# Fitting a helical minibinder to a putative phage repressor

The site on this putative phage repressor from Hyphomicrobiales mixes aromatic and aliphatic surface with acidic and basic side chains, spread across helices, strands and loops. A binder has to cover the nonpolar parts while compensating every polar group that it takes out of water. Ours has 75 residues and meets the site mainly through three helices.

Target sequence: MELEDVLTRIESRLAVVGLSAHAASLAARKPDAIRNLKRAVKSGDRRGVTTETLTALAPVLKTTAAWLLEGVGDPTPGNRVHVVGRIGAGAEIFPEFEQTPPEGLYEIEVPFPIATDAIAFQVEGDSMWPRYDPGDVIICWREGADAEEVVGWEAAVRTADGKRYLKRIQRGAKAGTFDLESHNAAPIRSVKIEWAAAIQGVVRAGQWRRR

Starting binder sequence: MEYYYVPSKEEVKKLVKEYTELSKKYGIDKNYLFLFLDAASVILSSDDPEETAYFAYQALMVLKRKLKREVRKKQ

All structures and binding effects described here come from computation, and none has been measured. Each variant is compared with the parent sequence, meaning the best design up to that point.

## 1. K66R

K66R is predicted to be beneficial. In the binder's third helix, Lys66 packs against target Glu149 and forms a salt bridge with it. Arginine keeps both interactions and adds a salt bridge to target Glu143 and a hydrogen bond to the backbone of Gly144. Its broad guanidinium group probably serves several neighboring acceptors better than a single amine can. This variant becomes the parent sequence.

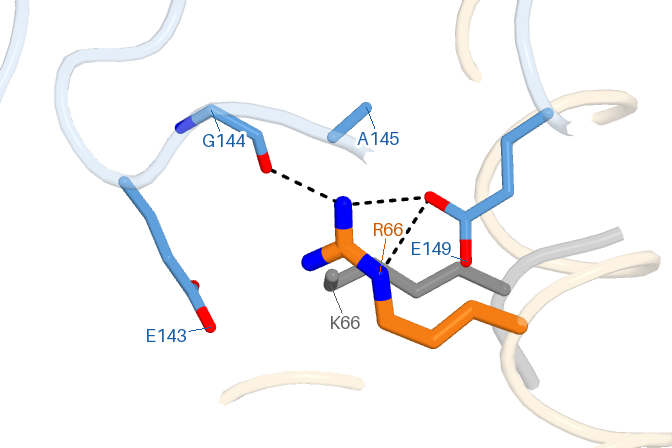
K66R beside target Glu143, Gly144 and Glu149, with the old side chain gray, the new one orange and target residues blue. Here and below, any dashes link polar atoms that lie close in one sampled model; only those that persist from model to model count as bonds in the text.

## 2. E51D

Shortening a third-helix acid with E51D is predicted to be neutral. Aspartate retains glutamate's salt bridge to target Arg204 and makes another with Arg131. The extra ion pair may only repay the cost of shedding water, and Glu51 stays.

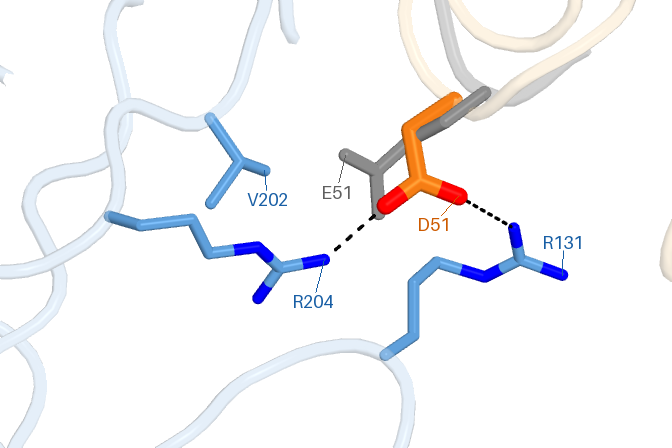
E51D with target Arg131, Val202 and Arg204.

## 3. Y4F

Y4F, in the binder's N-terminal loop, is inferior by the score. Either ring lies against target Arg131, and the variant even adds a contact between binder Ala39 and target Trp141. The contacts do not explain why removing the hydroxyl hurts.

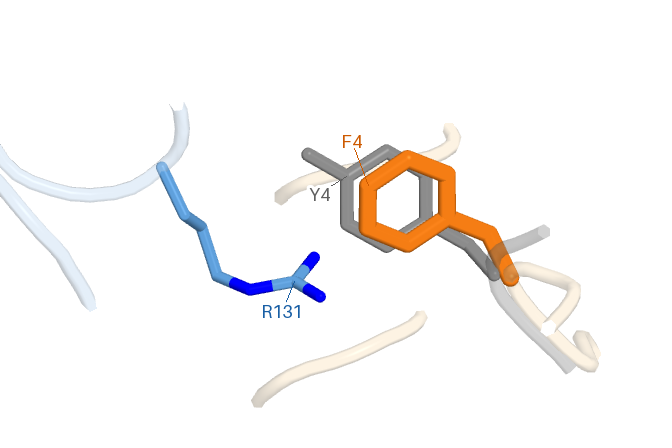
Y4F next to target Arg131.

## 4. F55W

F55W gives a predicted loss. From the third helix, Phe55 nestles against target Arg131, Tyr132 and the stretch from Ile199 to Val202. The tryptophan variant cannot be placed reliably on the target, so we can only infer that the larger indole fits this surface poorly.

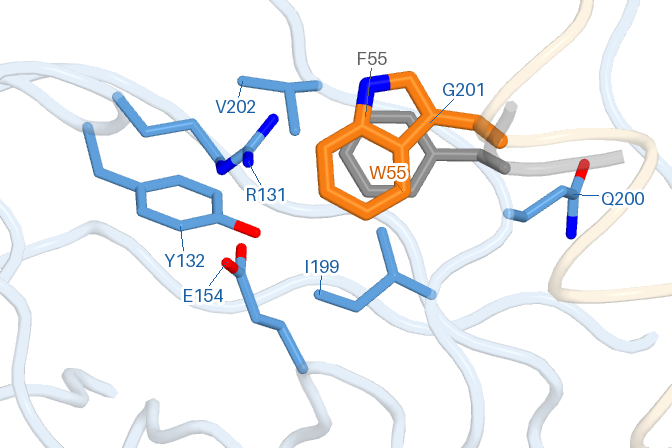
F55W among target Arg131, Tyr132, Glu154 and Ile199 to Val202.

## 5. F55L

F55L is predicted to be deleterious. Again the model settles on no dependable arrangement of the complex. Leucine is nonpolar but lacks the flat ring that spans target Tyr132 and Val202, which suggests that shape matters here as well as hydrophobicity.

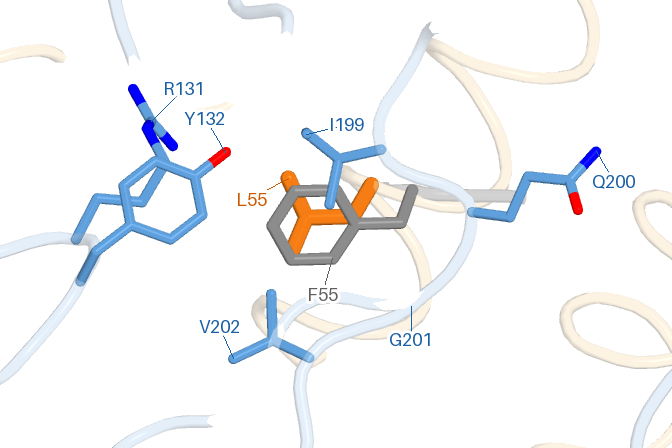
F55L with target Arg131, Tyr132 and Ile199 to Val202.

## 6. F34Y

In the second helix, F34Y brings no appreciable predicted change. Both rings touch target Ala66, Glu70 and Val72, and the hydroxyl makes no new hydrogen bond to the target. It seems to be accommodated without contributing, so the parent sequence keeps Phe34.

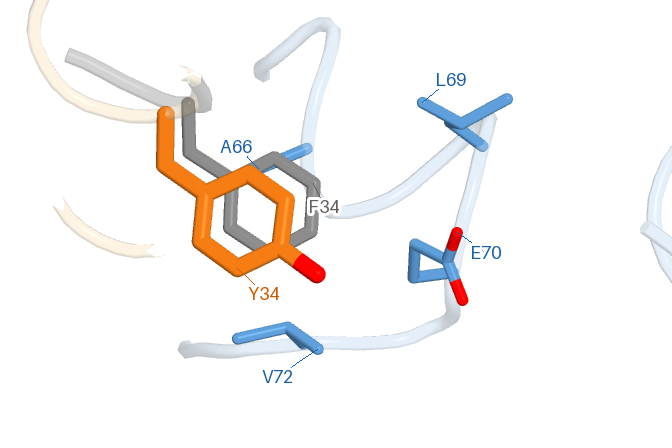
F34Y against target Ala66, Leu69, Glu70 and Val72.

## 7. K13E

K13E produces a large predicted gain. In the first helix, Lys13 forms a salt bridge with target Glu52 but also sits close to the positive charge of target Lys30. Glutamate gives up that bridge and pairs with the target lysine, while still packing against Glu52. Turning a repulsion into an attraction is the likeliest cause, although binder Val16 and Leu37 also gain contact with target Thr51, as binder Thr20 loses its hydrogen bond there. Glu13 joins Arg66 in the parent sequence.

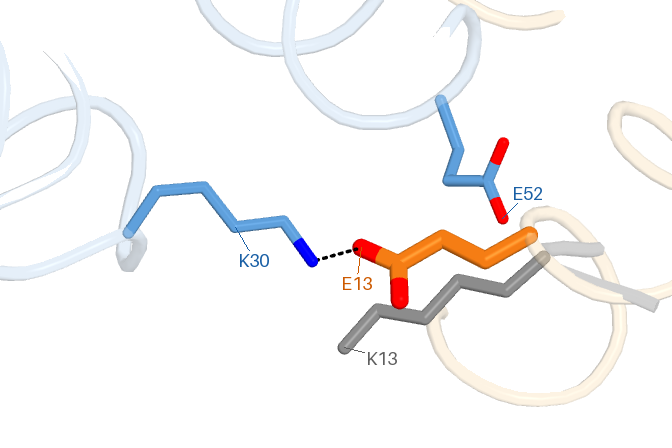
K13E near target Lys30 and Glu52.

## 8. V62P

V62P is predicted to be strongly deleterious. Val62, in the third helix, touches target Glu149, Val150, Trp153 and Ala198, whereas proline reaches only Val150 and Ala198. Proline also lacks the amide hydrogen that a helix needs, so it probably disturbs a segment carrying much of the interface.

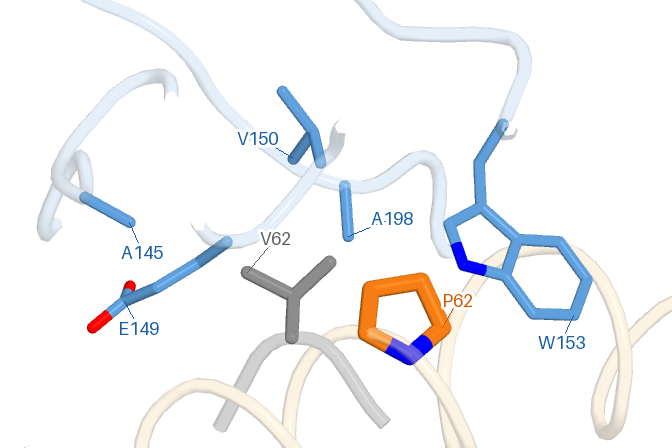
V62P amid target Glu149, Val150, Trp153 and Ala198.

## 9. D38L

D38L is far inferior by the score. Asp38, in the second helix, only grazes target Thr64 and Ala65, yet with leucine the binder's position becomes uncertain. Such sparse contacts cannot account for the loss. The spot may need a short or polar residue, but one substitution cannot tell us which.

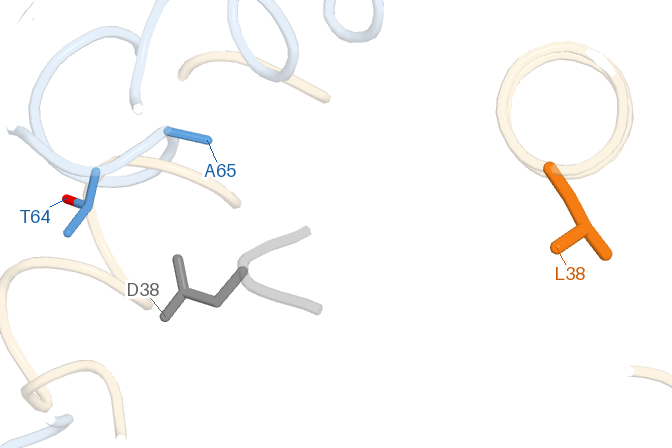
D38L superimposed on the parent sequence's pose, near target Thr64 and Ala65.

## 10. F34M

F34M comes out as a predicted loss. Methionine keeps the ring's contacts with target Ala66 and Glu70 but trades Val72 for Leu69. Among several shifts elsewhere, binder Lys30 stops packing against target Glu70. Since tyrosine is tolerated, this patch appears to prefer a rigid aromatic face to a flexible chain.

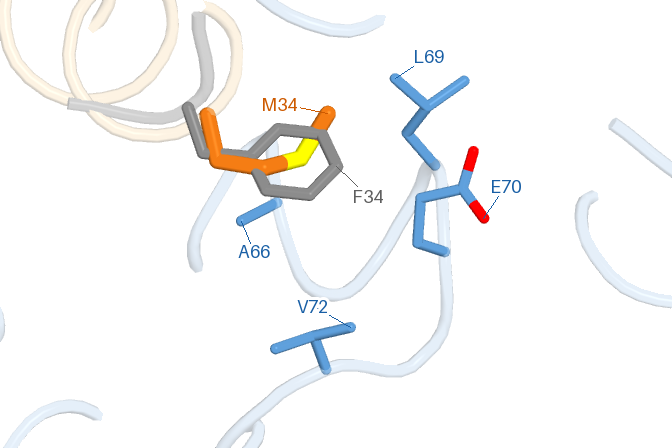
F34M with target Ala66, Leu69, Glu70 and Val72.

## 11. F55G

Removing a side chain with F55G is predicted to be deleterious. The ring's packing against target Arg131, Tyr132, Gly201 and Val202 disappears, leaving glycine in faint contact with Ile199 and Gln200. Glycine may loosen the helix too, but the simplest reading of the tryptophan, leucine and glycine variants is that phenylalanine matches this surface best.

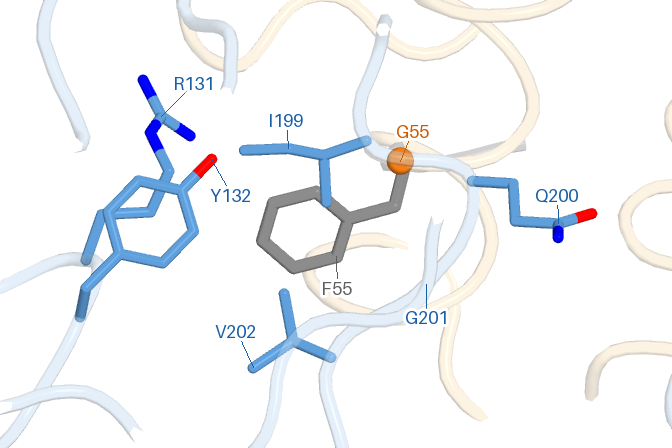
F55G opposite target Arg131, Tyr132 and Ile199 to Val202.

## 12. Y3W

Y3W is level with the parent sequence by the score and is not kept. Neither tyrosine nor tryptophan holds a persistent target contact from this loop position, so the larger ring presumably has little to bury itself against.

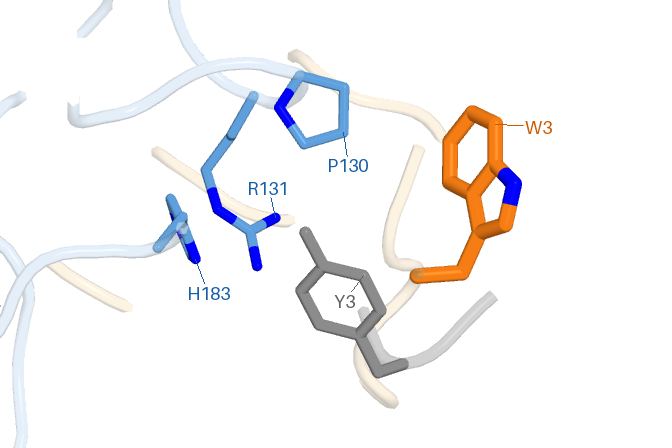
Y3W with target Pro130, Arg131 and His183.

## 13. R66L

R66L incurs a large predicted loss. In the current parent sequence, Arg66 packs against target Glu149 and pairs with its charge. Leucine preserves the packing and also touches target Ala145, but the salt bridge is gone. Taken with the lysine comparison, this points to a need for positive charge that nonpolar contact cannot meet.

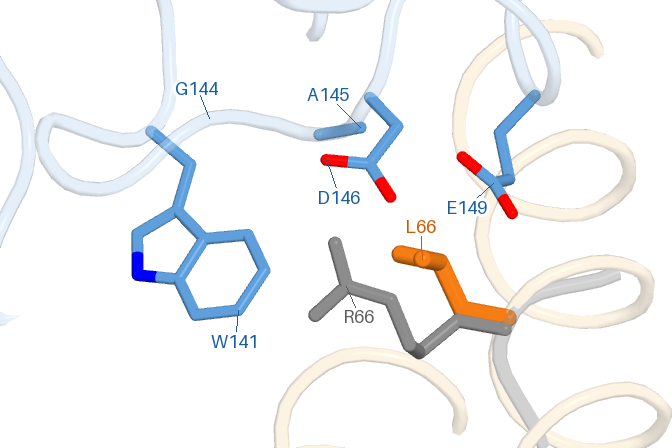
R66L near target Trp141, Ala145, Asp146 and Glu149.

## 14. A59T

The third-helix substitution A59T is predicted to be neutral. Threonine rests on target Gln200 just as alanine does, while binder Phe55 loses touch with target Arg131. There seems to be room for a slightly larger residue but no reward for it, and Ala59 remains.

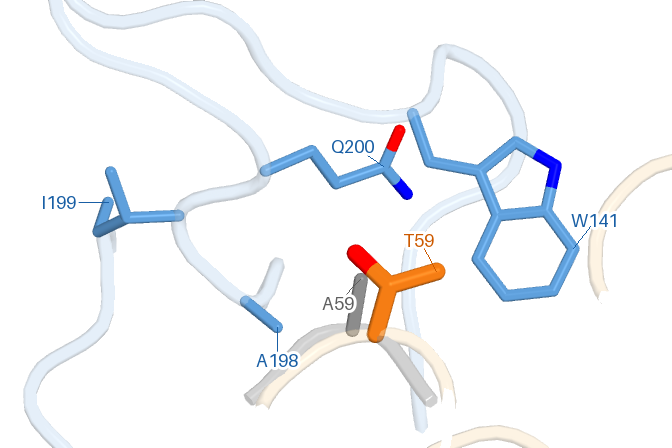
A59T beside target Trp141, Ala198, Ile199 and Gln200.

## 15. L35I

L35I yields neither a predicted gain nor a loss. Like leucine, isoleucine meets target Trp141 from the second helix, and it reaches Glu143 as well. Other contacts come and go, with binder Leu63 leaving target Trp141, so the changes may simply cancel. The parent sequence retains Leu35.

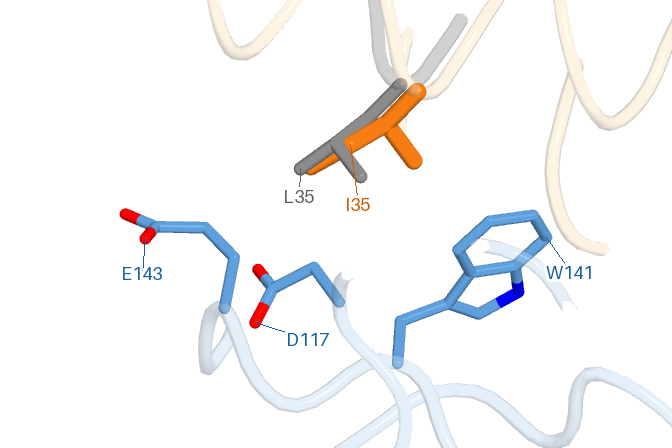
L35I with target Asp117, Trp141 and Glu143.

## 16. L44Y

By the score, L44Y is inferior. Late in the second helix, both side chains lie against target Thr55 and Ala56, so the local contacts offer no explanation. The salt bridge from binder Asp47 to target Arg29 is lost, but it also vanishes in the neutral L35I variant and is unlikely to be the whole cause.

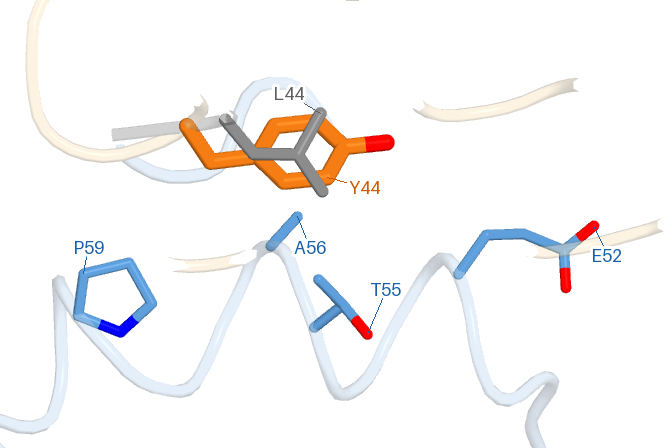
L44Y along target Glu52, Thr55, Ala56 and Pro59.

## 17. S41W

S41W is predicted to be severely deleterious. Ser41, in the second helix, hydrogen-bonds to the backbone of target Thr55 and touches Pro59. Tryptophan still meets Pro59, reaches target Pro113 and bonds to the backbone of Thr63 instead. Meanwhile, packing is lost between binder Leu44 and target Ala56, and between binder Lys30 and target Glu70. The indole probably wedges apart surfaces that serine lets approach closely.

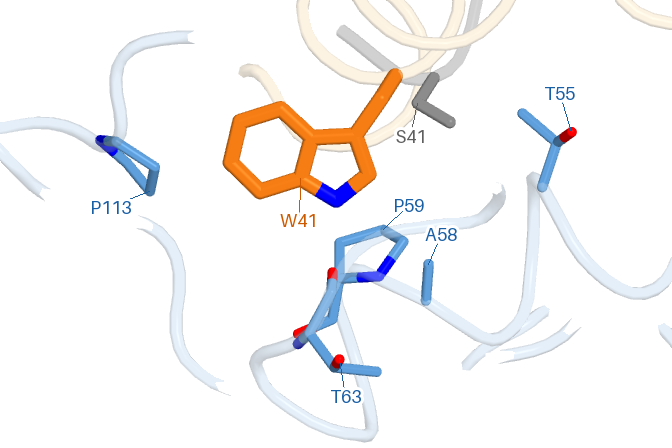
S41W among target Thr55, Pro59, Thr63 and Pro113.

## 18. R65W

R65W leads to a large predicted loss. From the third helix, Arg65 lies against target Glu149 and donates hydrogen bonds to the backbone of Glu149 and Val151. Tryptophan packs against target Glu148 and Glu149 but makes neither bond. Losing those bonds, along with a positive charge beside an acidic surface, plausibly explains the result.

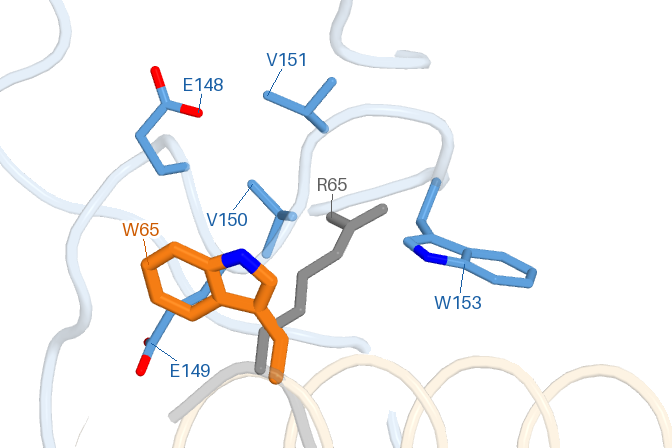
R65W near target Glu148, Glu149, Val151 and Trp153.

## The best design

The best design carries K13E and K66R, and is far superior to the starting sequence by the score. Its interface is predicted with confidence.

Final binder sequence: MEYYYVPSKEEVEKLVKEYTELSKKYGIDKNYLFLFLDAASVILSSDDPEETAYFAYQALMVLKRRLKREVRKKQ

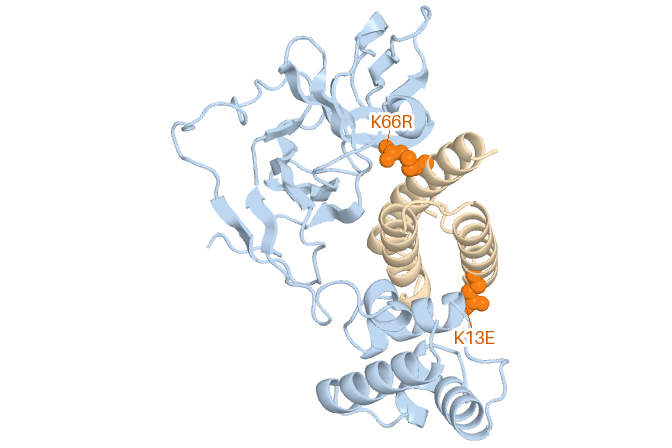
The final complex, with the target pale blue, the binder pale orange and the K13E and K66R side chains as orange spheres.

## What this target wants from a binder

The predictions favor charge matched to each local patch. Binder position 13 does better as an acid facing target Lys30. Around target Glu149, the preference is for arginine at binder positions 65 and 66, the first bonding to backbone and the second forming a salt bridge.

For packing, they favor phenylalanine at binder position 55, against target Arg131, Tyr132 and the segment around Gly201, and an aromatic ring at binder position 34, over target Ala66, Glu70 and Val72. Binder Val62 should keep its fit against target Val150 and Trp153, and position 41 appears to need a small hydrogen-bonding residue near target Thr55. The binder's Tyr4, Asp38 and Leu44 are also worth retaining, although the reasons are less clear.

Binder positions 3, 35, 51 and 59 accept the modest substitutions tried without predicted benefit. The changes to avoid are proline within the third helix, added bulk at positions 41 and 44, reshaping Phe55, and exchanging the charged side chains at 38, 65 or 66 for hydrophobic ones.